# Side-chain requirements of a minibinder for a Bacillales SDR oxidoreductase

The target was an NAD(P)-dependent oxidoreductase of the short-chain dehydrogenase/reductase (SDR) family from Bacillales, possibly a single domain of the protein. Its site comprised an exposed strand edge flanked by helices, and the binder was a 64-residue miniprotein. All structures and binding effects described here were calculated, and none was measured.

Target sequence: MNLLITGANRGLGLELTAAALARGHRVVAGVRYPEAGHDRLTALAAEYAGQLEVLHLDVTDEASVSRLAEQLGAAGRTLGAIVNNAAVLLARNTQIEELDFADMERTMEVNLYGPMRVVKHFLPLLTEPGAVIANISSEAGSITHAYPGDYPYAISKTALNMFTQQLHVYLRERD

Starting binder sequence: MIEVKRTRSPNGNGVLRFRFETDSEKGIKALTVSVVFLPEEVLPEVADELDDLFLEMFEKANKQ

Folding the sequences together gives this model.
Amino acid sequence: MNLLITGANRGLGLELTAAALARGHRVVAGVRYPEAGHDRLTALAAEYAGQLEVLHLDVTDEASVSRLAEQLGAAGRTLGAIVNNAAVLLARNTQIEELDFADMERTMEVNLYGPMRVVKHFLPLLTEPGAVIANISSEAGSITHAYPGDYPYAISKTALNMFTQQLHVYLRERD
Amino acid sequence: MIEVKRTRSPNGNGVLRFRFETDSEKGIKALTVSVVFLPEEVLPEVADELDDLFLEMFEKANKQ
């Protein structure tokens, strides 16, 4: 299967990239700074020659998202999966009285609008049989298990869960 | 050795939710992935592959 993975240079995104390559999948690793020293991604690209591409993708920059989607489309490329993994965790353990709305704005740009931009531009490439959109979420986004604190992160993941549900309803109707 | 519990459930309106959790004190204690299948039907073989991929992702991210 051909996967697009956002935030693939570290953490969960990097481990998913490695796991997918080891299982014979192809990965477009979307990273904000592809020219930065991503030693682990460089080693994976060498080990899995022809299976991994490390390309510029900044989920907060719609022109960046649109450009990569156009480049892949012009090359006749298709996807079997979009994995929205890029995320930030800001204002950890901060209660509402101390919330800096700059942290809120930044979190929404990455954790919600990022996946929305990616789906908006890459959905036309998602034409392989059994194609999926996978949104990396959190229990923090659970309404029934809400806890005090982490307002930007928790709210962004709740909103992402709603976006995921709305995508399902739309795609079912369009199919 | 880290024990990982994994759960796969419908999440309302036909979204499939994968959940992974561990009682390890280091790293990520839980991961949730919400998945939309572009055919309106969940394909079991794709769901099984994703489960295994996300499990490996979670396990390796928690490696010491």

In the starting model, binder residues 32 to 38, largely its third strand, paired through backbone hydrogen bonds with target A131 to S137. On one side, the binder's helix lay against the target surface running from L12 to H25. On the other, binder V15 and V36 met the target helix bearing T164 and H168. Each candidate was made from, and compared with, the current lead, initially this starting design.

## 1. V36->A and E56->D

This pair of mutations was predicted to weaken binding greatly. Binder V36 had packed against target T164 and H168 from the pairing strand, and helical E56 against target A19. The candidate could not be placed reliably on the target. Both mutations shortened a contacting side chain, but their effects could not be separated.

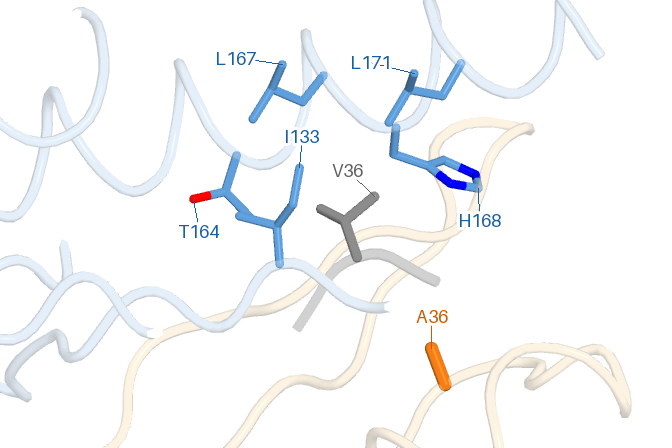
V36->A laid onto the earlier pose near target T164 and H168, with the old side chain gray, the new one orange and target residues blue. Dashes in these pictures mark polar contacts in a single prediction; a bond that most other predictions lack is treated as absent in the text.

## 2. T32->S and V33->F

Mutating these adjacent strand residues gave a much poorer predicted binder. Serine kept the backbone hydrogen bond to target S137 and added a hydrogen bond to target E139, but lost threonine's packing on target S137 and S138. Phenylalanine touched target I136, as valine had. Replacing two β-branched residues, which favor strand geometry, may have cost more than the polar contact returned.

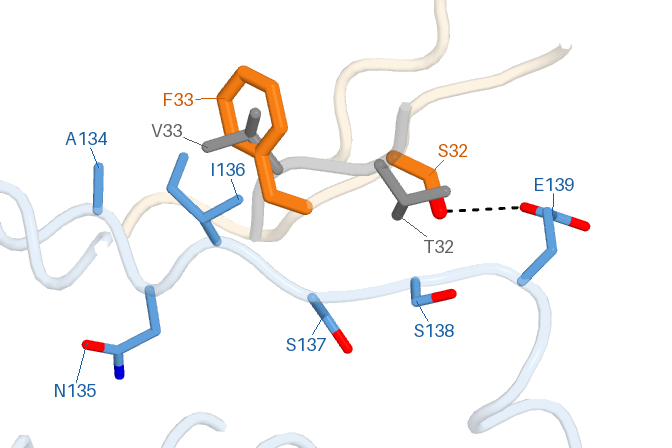
T32->S and V33->F beside target A134 to E139.

## 3. L53->H

L53->H alone was expected to reduce affinity sharply. From the binder's helix, leucine had packed against target A19, A20, R23 and H25; with histidine, no dependable pose emerged. A flat, polar ring probably suited the small alanine surfaces less well than an aliphatic side chain did.

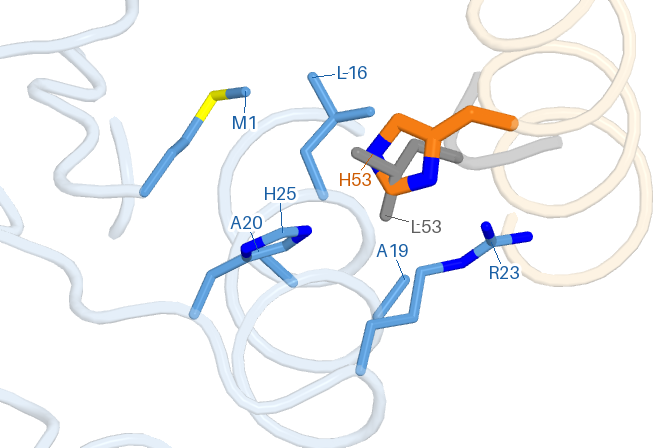
L53->H among target L16, A19, A20, R23 and H25.

## 4. V15->M

Methionine at position 15, on the second strand, was predicted to strengthen binding. It retained valine's partners, target T164, Q165 and H168, and its longer, flexible side chain may have fitted that helical surface more closely. Elsewhere, binder N11 gained a hydrogen bond to target Q165, while binder V36 lost contact with target T164. This candidate became the current lead.

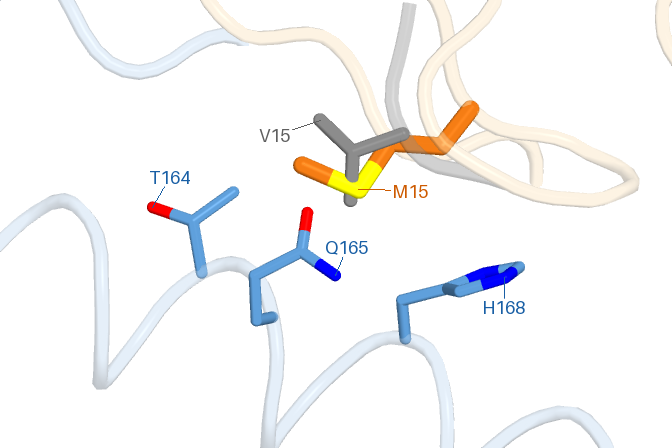
V15->M against target T164, Q165 and H168.

## 5. V36->A and F54->L

Together, these mutations were expected to reduce affinity substantially. Alanine preserved the backbone bond to target I133 and the contact with target H168, and also touched target L167. In the helix, leucine lost phenylalanine's packing on target L16 and only grazed target I136. Reduced hydrophobic volume was a plausible cause, and V36->A had now appeared in two unfavorable candidates, although never alone.

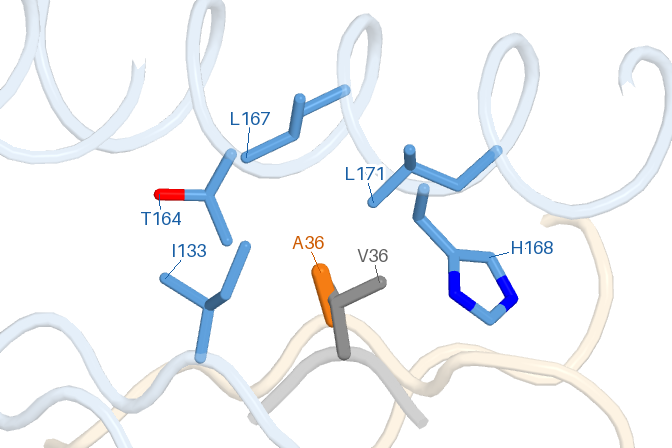
V36->A near target I133, L167 and H168.

## 6. T32->L, F37->Y and L38->Y

The triple mutant was a far poorer predicted binder. Binder L38, just beyond the pairing strand, had nestled among target L126, A131, I133 and L171. Tyrosine lay instead against target L171, R172 and D175 and lost the backbone bond to target A131, suggesting a poor fit to the hydrophobic recess. Binder Y37 scarcely retained phenylalanine's contact with target V132, whereas L32 kept its backbone bond and added packing on target S138.

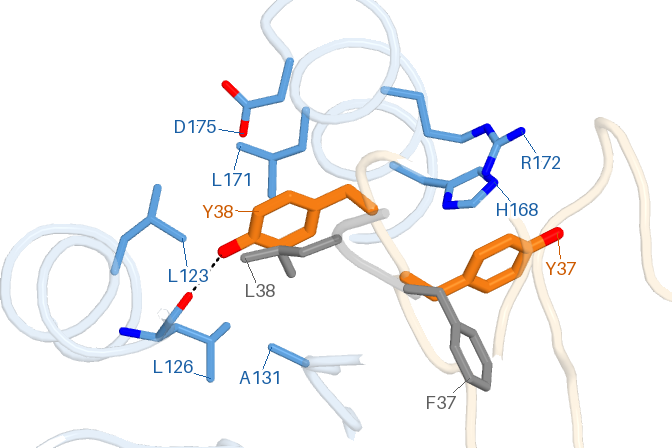
L38->Y and F37->Y with target L126, A131, L171, R172 and D175.

## 7. E40->R and L50->T

A large weakening of binding was predicted for this combination. In the loop, arginine still packed on target R172, as glutamate had, and added a hydrogen bond to its backbone. In the helix, the smaller, polar threonine lost leucine's contact with target V132. Either that lost packing or the pairing of two positive side chains could have contributed.

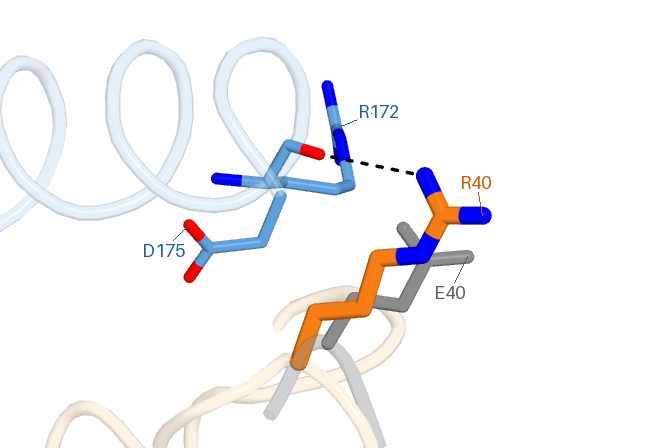
E40->R near target R172 and D175.

## 8. D52->P and F54->Y

These helix mutations were expected to reduce affinity markedly. Binder D52 had formed a salt bridge with target R23, and F54 had packed on target L16; the candidate had no reliable pose. Proline removed the charge and may have distorted the helix, while tyrosine would have brought a hydroxyl group to a nonpolar surface.

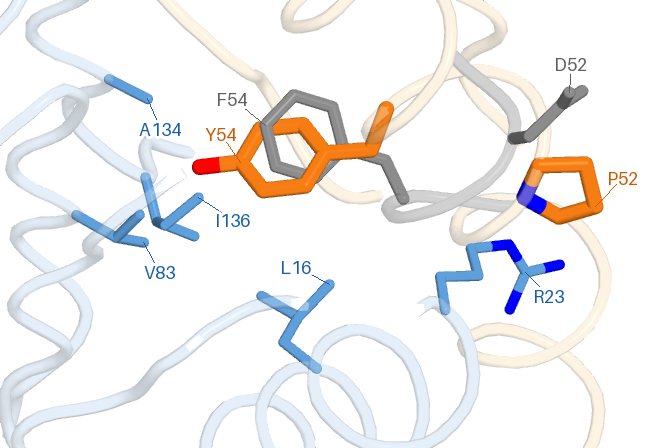
F54->Y and D52->P with target L16, R23, A134 and I136.

## 9. V33->Y, L38->N and A61->G

This candidate was predicted to weaken binding severely, and its placement was uncertain. Binder V33 had packed on target A134 and I136, L38 had filled the recess at target L126 and I133, and A61 had only brushed target L12 and E15. A bulky ring on the strand, a polar amide in the recess and a flexible glycine in the helix were all plausible liabilities.

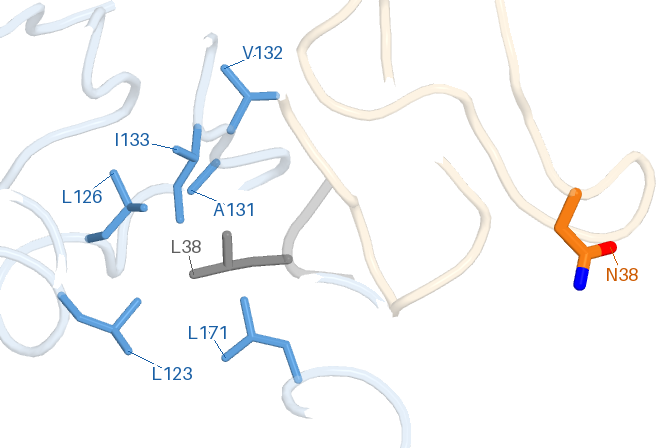
L38->N laid onto the earlier pose among target L126, A131, I133 and L171.

## 10. T32->I, E56->D and K60->R

These three mutations were expected to enhance affinity. Isoleucine kept threonine's β-branching and backbone bond while extending its packing from target S137 to S138 and E139. In the helix, arginine reached target A18 and A19 as well as lysine's partner, target E15, and aspartate maintained the contact with target A19. Broader packing probably helped, though no mutation could be credited individually. All three entered the current lead, and the tolerance of D56 here cast further suspicion on V36->A in candidate 1.

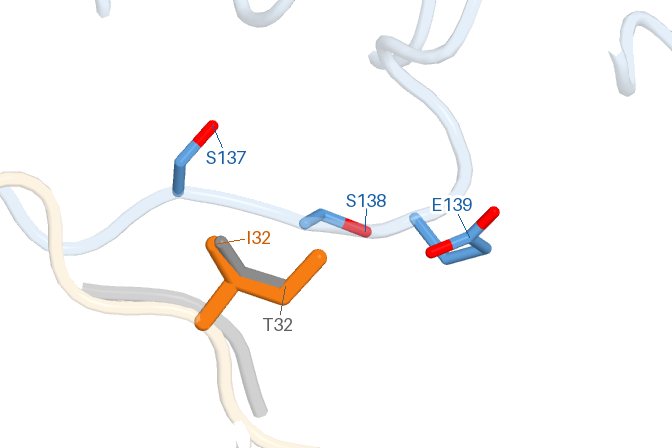
T32->I against target S137, S138 and E139.

## 11. A30->R

A30->R left predicted binding essentially unchanged and was not retained. Alanine, on the third strand, had made no persistent target contact. Arginine packed on target E139 without forming a salt bridge, while binder I32 lost its contact with that residue, so one interaction may simply have replaced another.

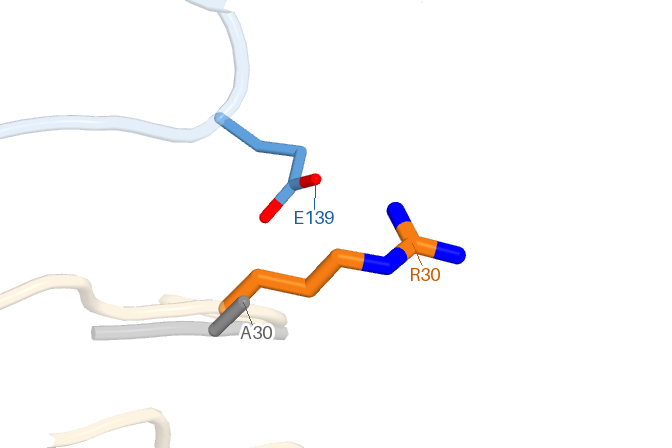
A30->R beside target E139.

## 12. L38->E, L43->Y and A61->Y

The outcome of these mutations was a poorer predicted binder. Both tyrosines broadened their contacts: Y43 added target P129 to G130, and Y61 packed on target G11, L12 and E15, where alanine had made little contact. Glutamate, however, lost all of L38's stable interactions. The cost of burying a charge probably kept it out of the recess, outweighing any peripheral gain.

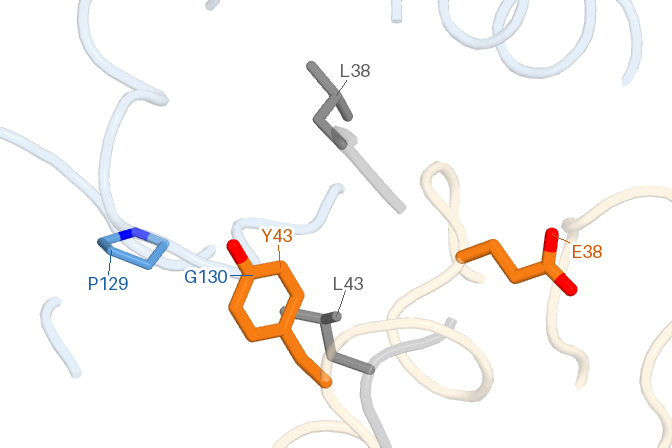
L38->E and L43->Y near target P129 and G130, with the old binder laid onto the new pose.

## 13. N11->I and S34->N

This pair was predicted to strengthen binding. Asparagine at position 34 preserved serine's backbone bond to target N135 and added a hydrogen bond to target N161, plausibly through the longer reach of its amide. Isoleucine, on the first strand, only skimmed target Q165, which N11 had bonded in an earlier model. The contacts thus pointed toward N34, without isolating its effect. Both mutations passed into the current lead.

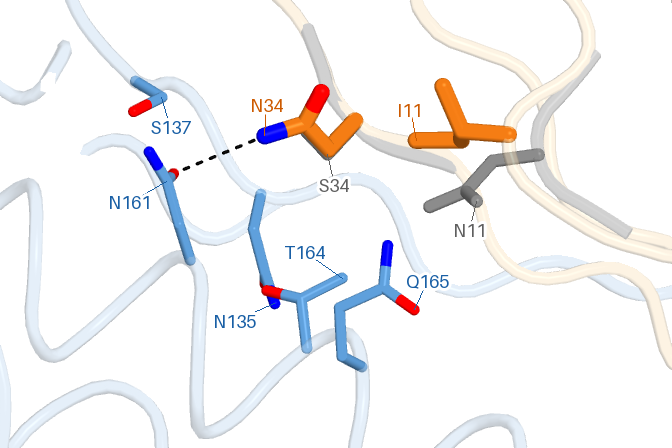
S34->N and N11->I with target N135, N161 and Q165.

## 14. L43->P and E49->S

No appreciable change in affinity was expected from these mutations, and the current lead stood. Proline in the loop loosened the contact with target G130. Serine gave up glutamate's salt bridge to target R23 and hydrogen bond to target H25, while the other bridge to target R23 shifted from binder D52 to D56. These polar interactions appeared replaceable.

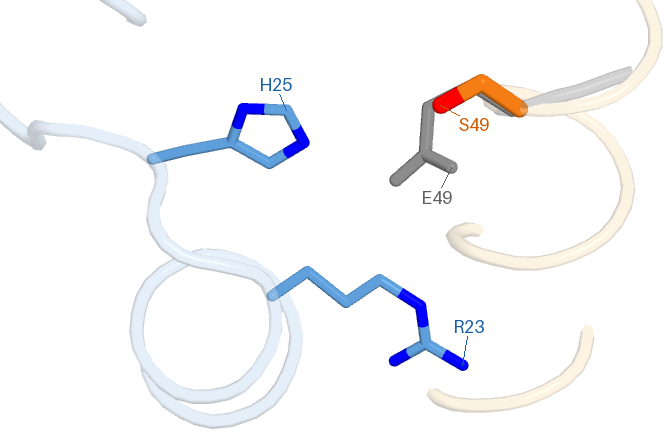
E49->S near target R23 and H25.

## 15. E49->D and L50->P

Changing these neighboring helix positions produced a much poorer predicted binder. Aspartate lost glutamate's bonds to target R23 and H25, and proline lost leucine's packing on target V132. Because serine had been tolerated at position 49, proline was the likelier cause, through helix distortion or the same loss of packing seen with L50->T.

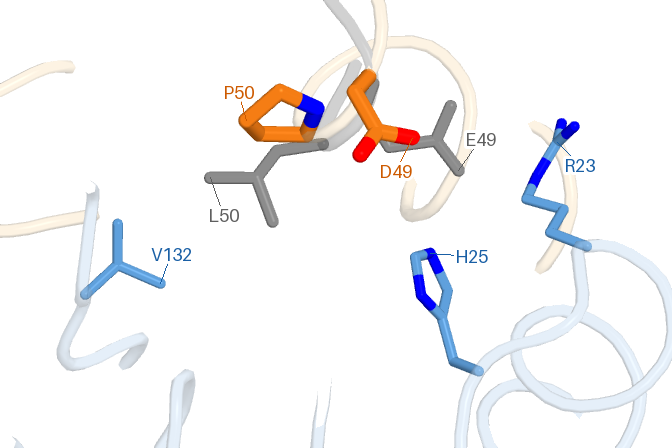
E49->D and L50->P with target R23, H25 and V132.

## 16. G14->R and P39->D

These two loop mutations were expected to enhance affinity. Glycine had hardly touched target H168, whereas arginine packed on target L171, hydrogen-bonded to its backbone and formed a salt bridge with target D175. Aspartate bonded to the backbone of target G130, where proline had made no lasting contact. These additions apparently outweighed the close approach of binder E40 to the like-charged target D175. The candidate became the current lead.

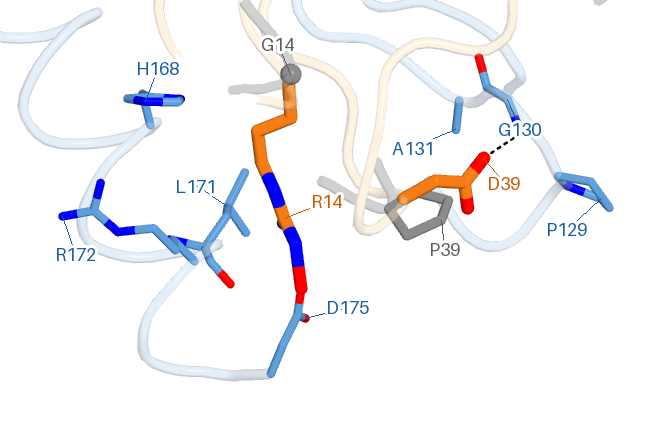
G14->R and P39->D with target G130, L171 and D175.

## 17. N13->D, V36->I and V46->L

Predicted binding was about the same with these three mutations, which were not carried forward. In the loop, D13 turned a faint contact with target H168 into a backbone hydrogen bond and packed on target R172. Binder I36 added target T164 and L167 to valine's contacts, and helical L46 settled against target G130. Binder R14 lost its interactions with target L171, possibly offsetting these gains.

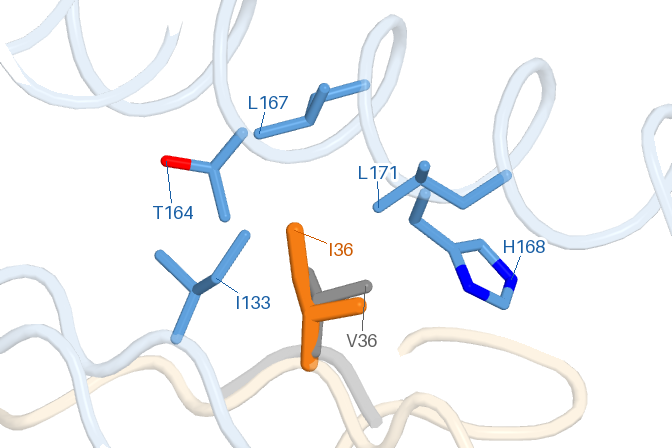
V36->I among target T164, L167 and H168.

## 18. N13->D, S24->D and A30->R

This candidate was a comparable predicted binder and did not displace the current lead. Binder D13 gained hydrogen bonds to target H168 and a salt bridge with target R172. Loop position 24 stayed clear of the target, and R30 again packed on target E139. The contacts did not explain the lack of benefit.

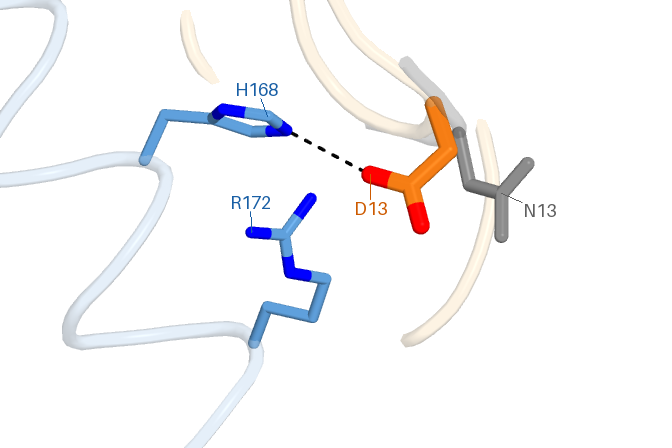
N13->D beside target H168 and R172.

## 19. N13->D and V36->I

These mutations were expected to leave affinity much as it was, and were not kept. Binder D13 again bridged to target R172, and I36 again reached target T164 and L167. As in candidate 17, binder R14 lost target L171 and binder L38 lost target L123, suggesting that contacts had merely been redistributed. Omitting V46->L made no evident difference.

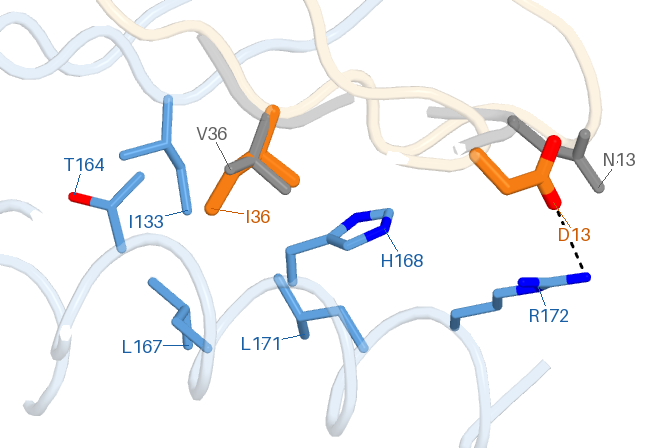
V36->I and N13->D with target T164, L167, H168 and R172.

## The resulting design and the target's preferences

Candidate 16 was the best overall, with a confidently modelled interface and far stronger predicted binding than the starting design. It carried N11->I, G14->R, V15->M, T32->I, S34->N, P39->D, E56->D and K60->R.

Final binder sequence: MIEVKRTRSPIGNRMLRFRFETDSEKGIKALIVNVVFLDEEVLPEVADELDDLFLDMFERANKQ

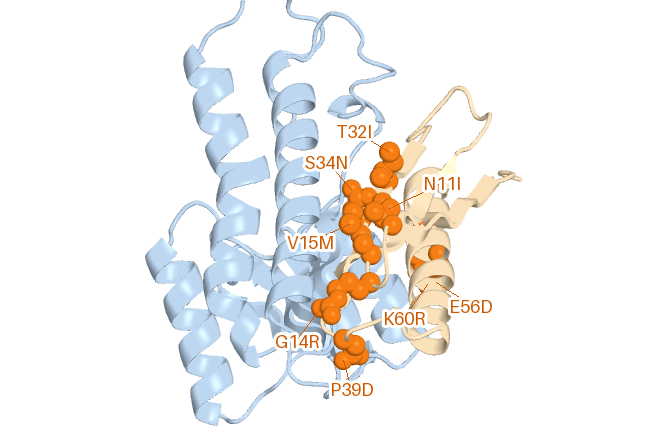
The final complex, with the target pale blue, the binder pale orange and side chains differing from the start shown as orange spheres.

The predictions favored a strand paired with the target's exposed edge and flanked by hydrophobic packing. Preferred binder residues were isoleucine at 32, valine at 33, valine or isoleucine at 36, and leucine at 38 in the recess around target L126 and I133. In the helix, they were L50 against target V132, L53 against target A19 and A20, and F54 against target L16. Methionine at 15 suited the surface at target T164 to H168. Only the preferences at 15 and 53 rested on single mutations; the others were inferred from combinations.

Polar groups were favored where they met a specific partner: binder N34 with target N161, R14 with target D175 and D39 with the backbone of target G130. Binder R60 offered a long side chain along target E15 to A19. Extra contacts from positions 13 and 30 brought no net predicted gain. The predictions argued against histidine at 53, polar or aromatic replacements at 38, aromatic rings at 33, alanine at 36, loss of the nonpolar packing at 50 and 54, and proline within the helix.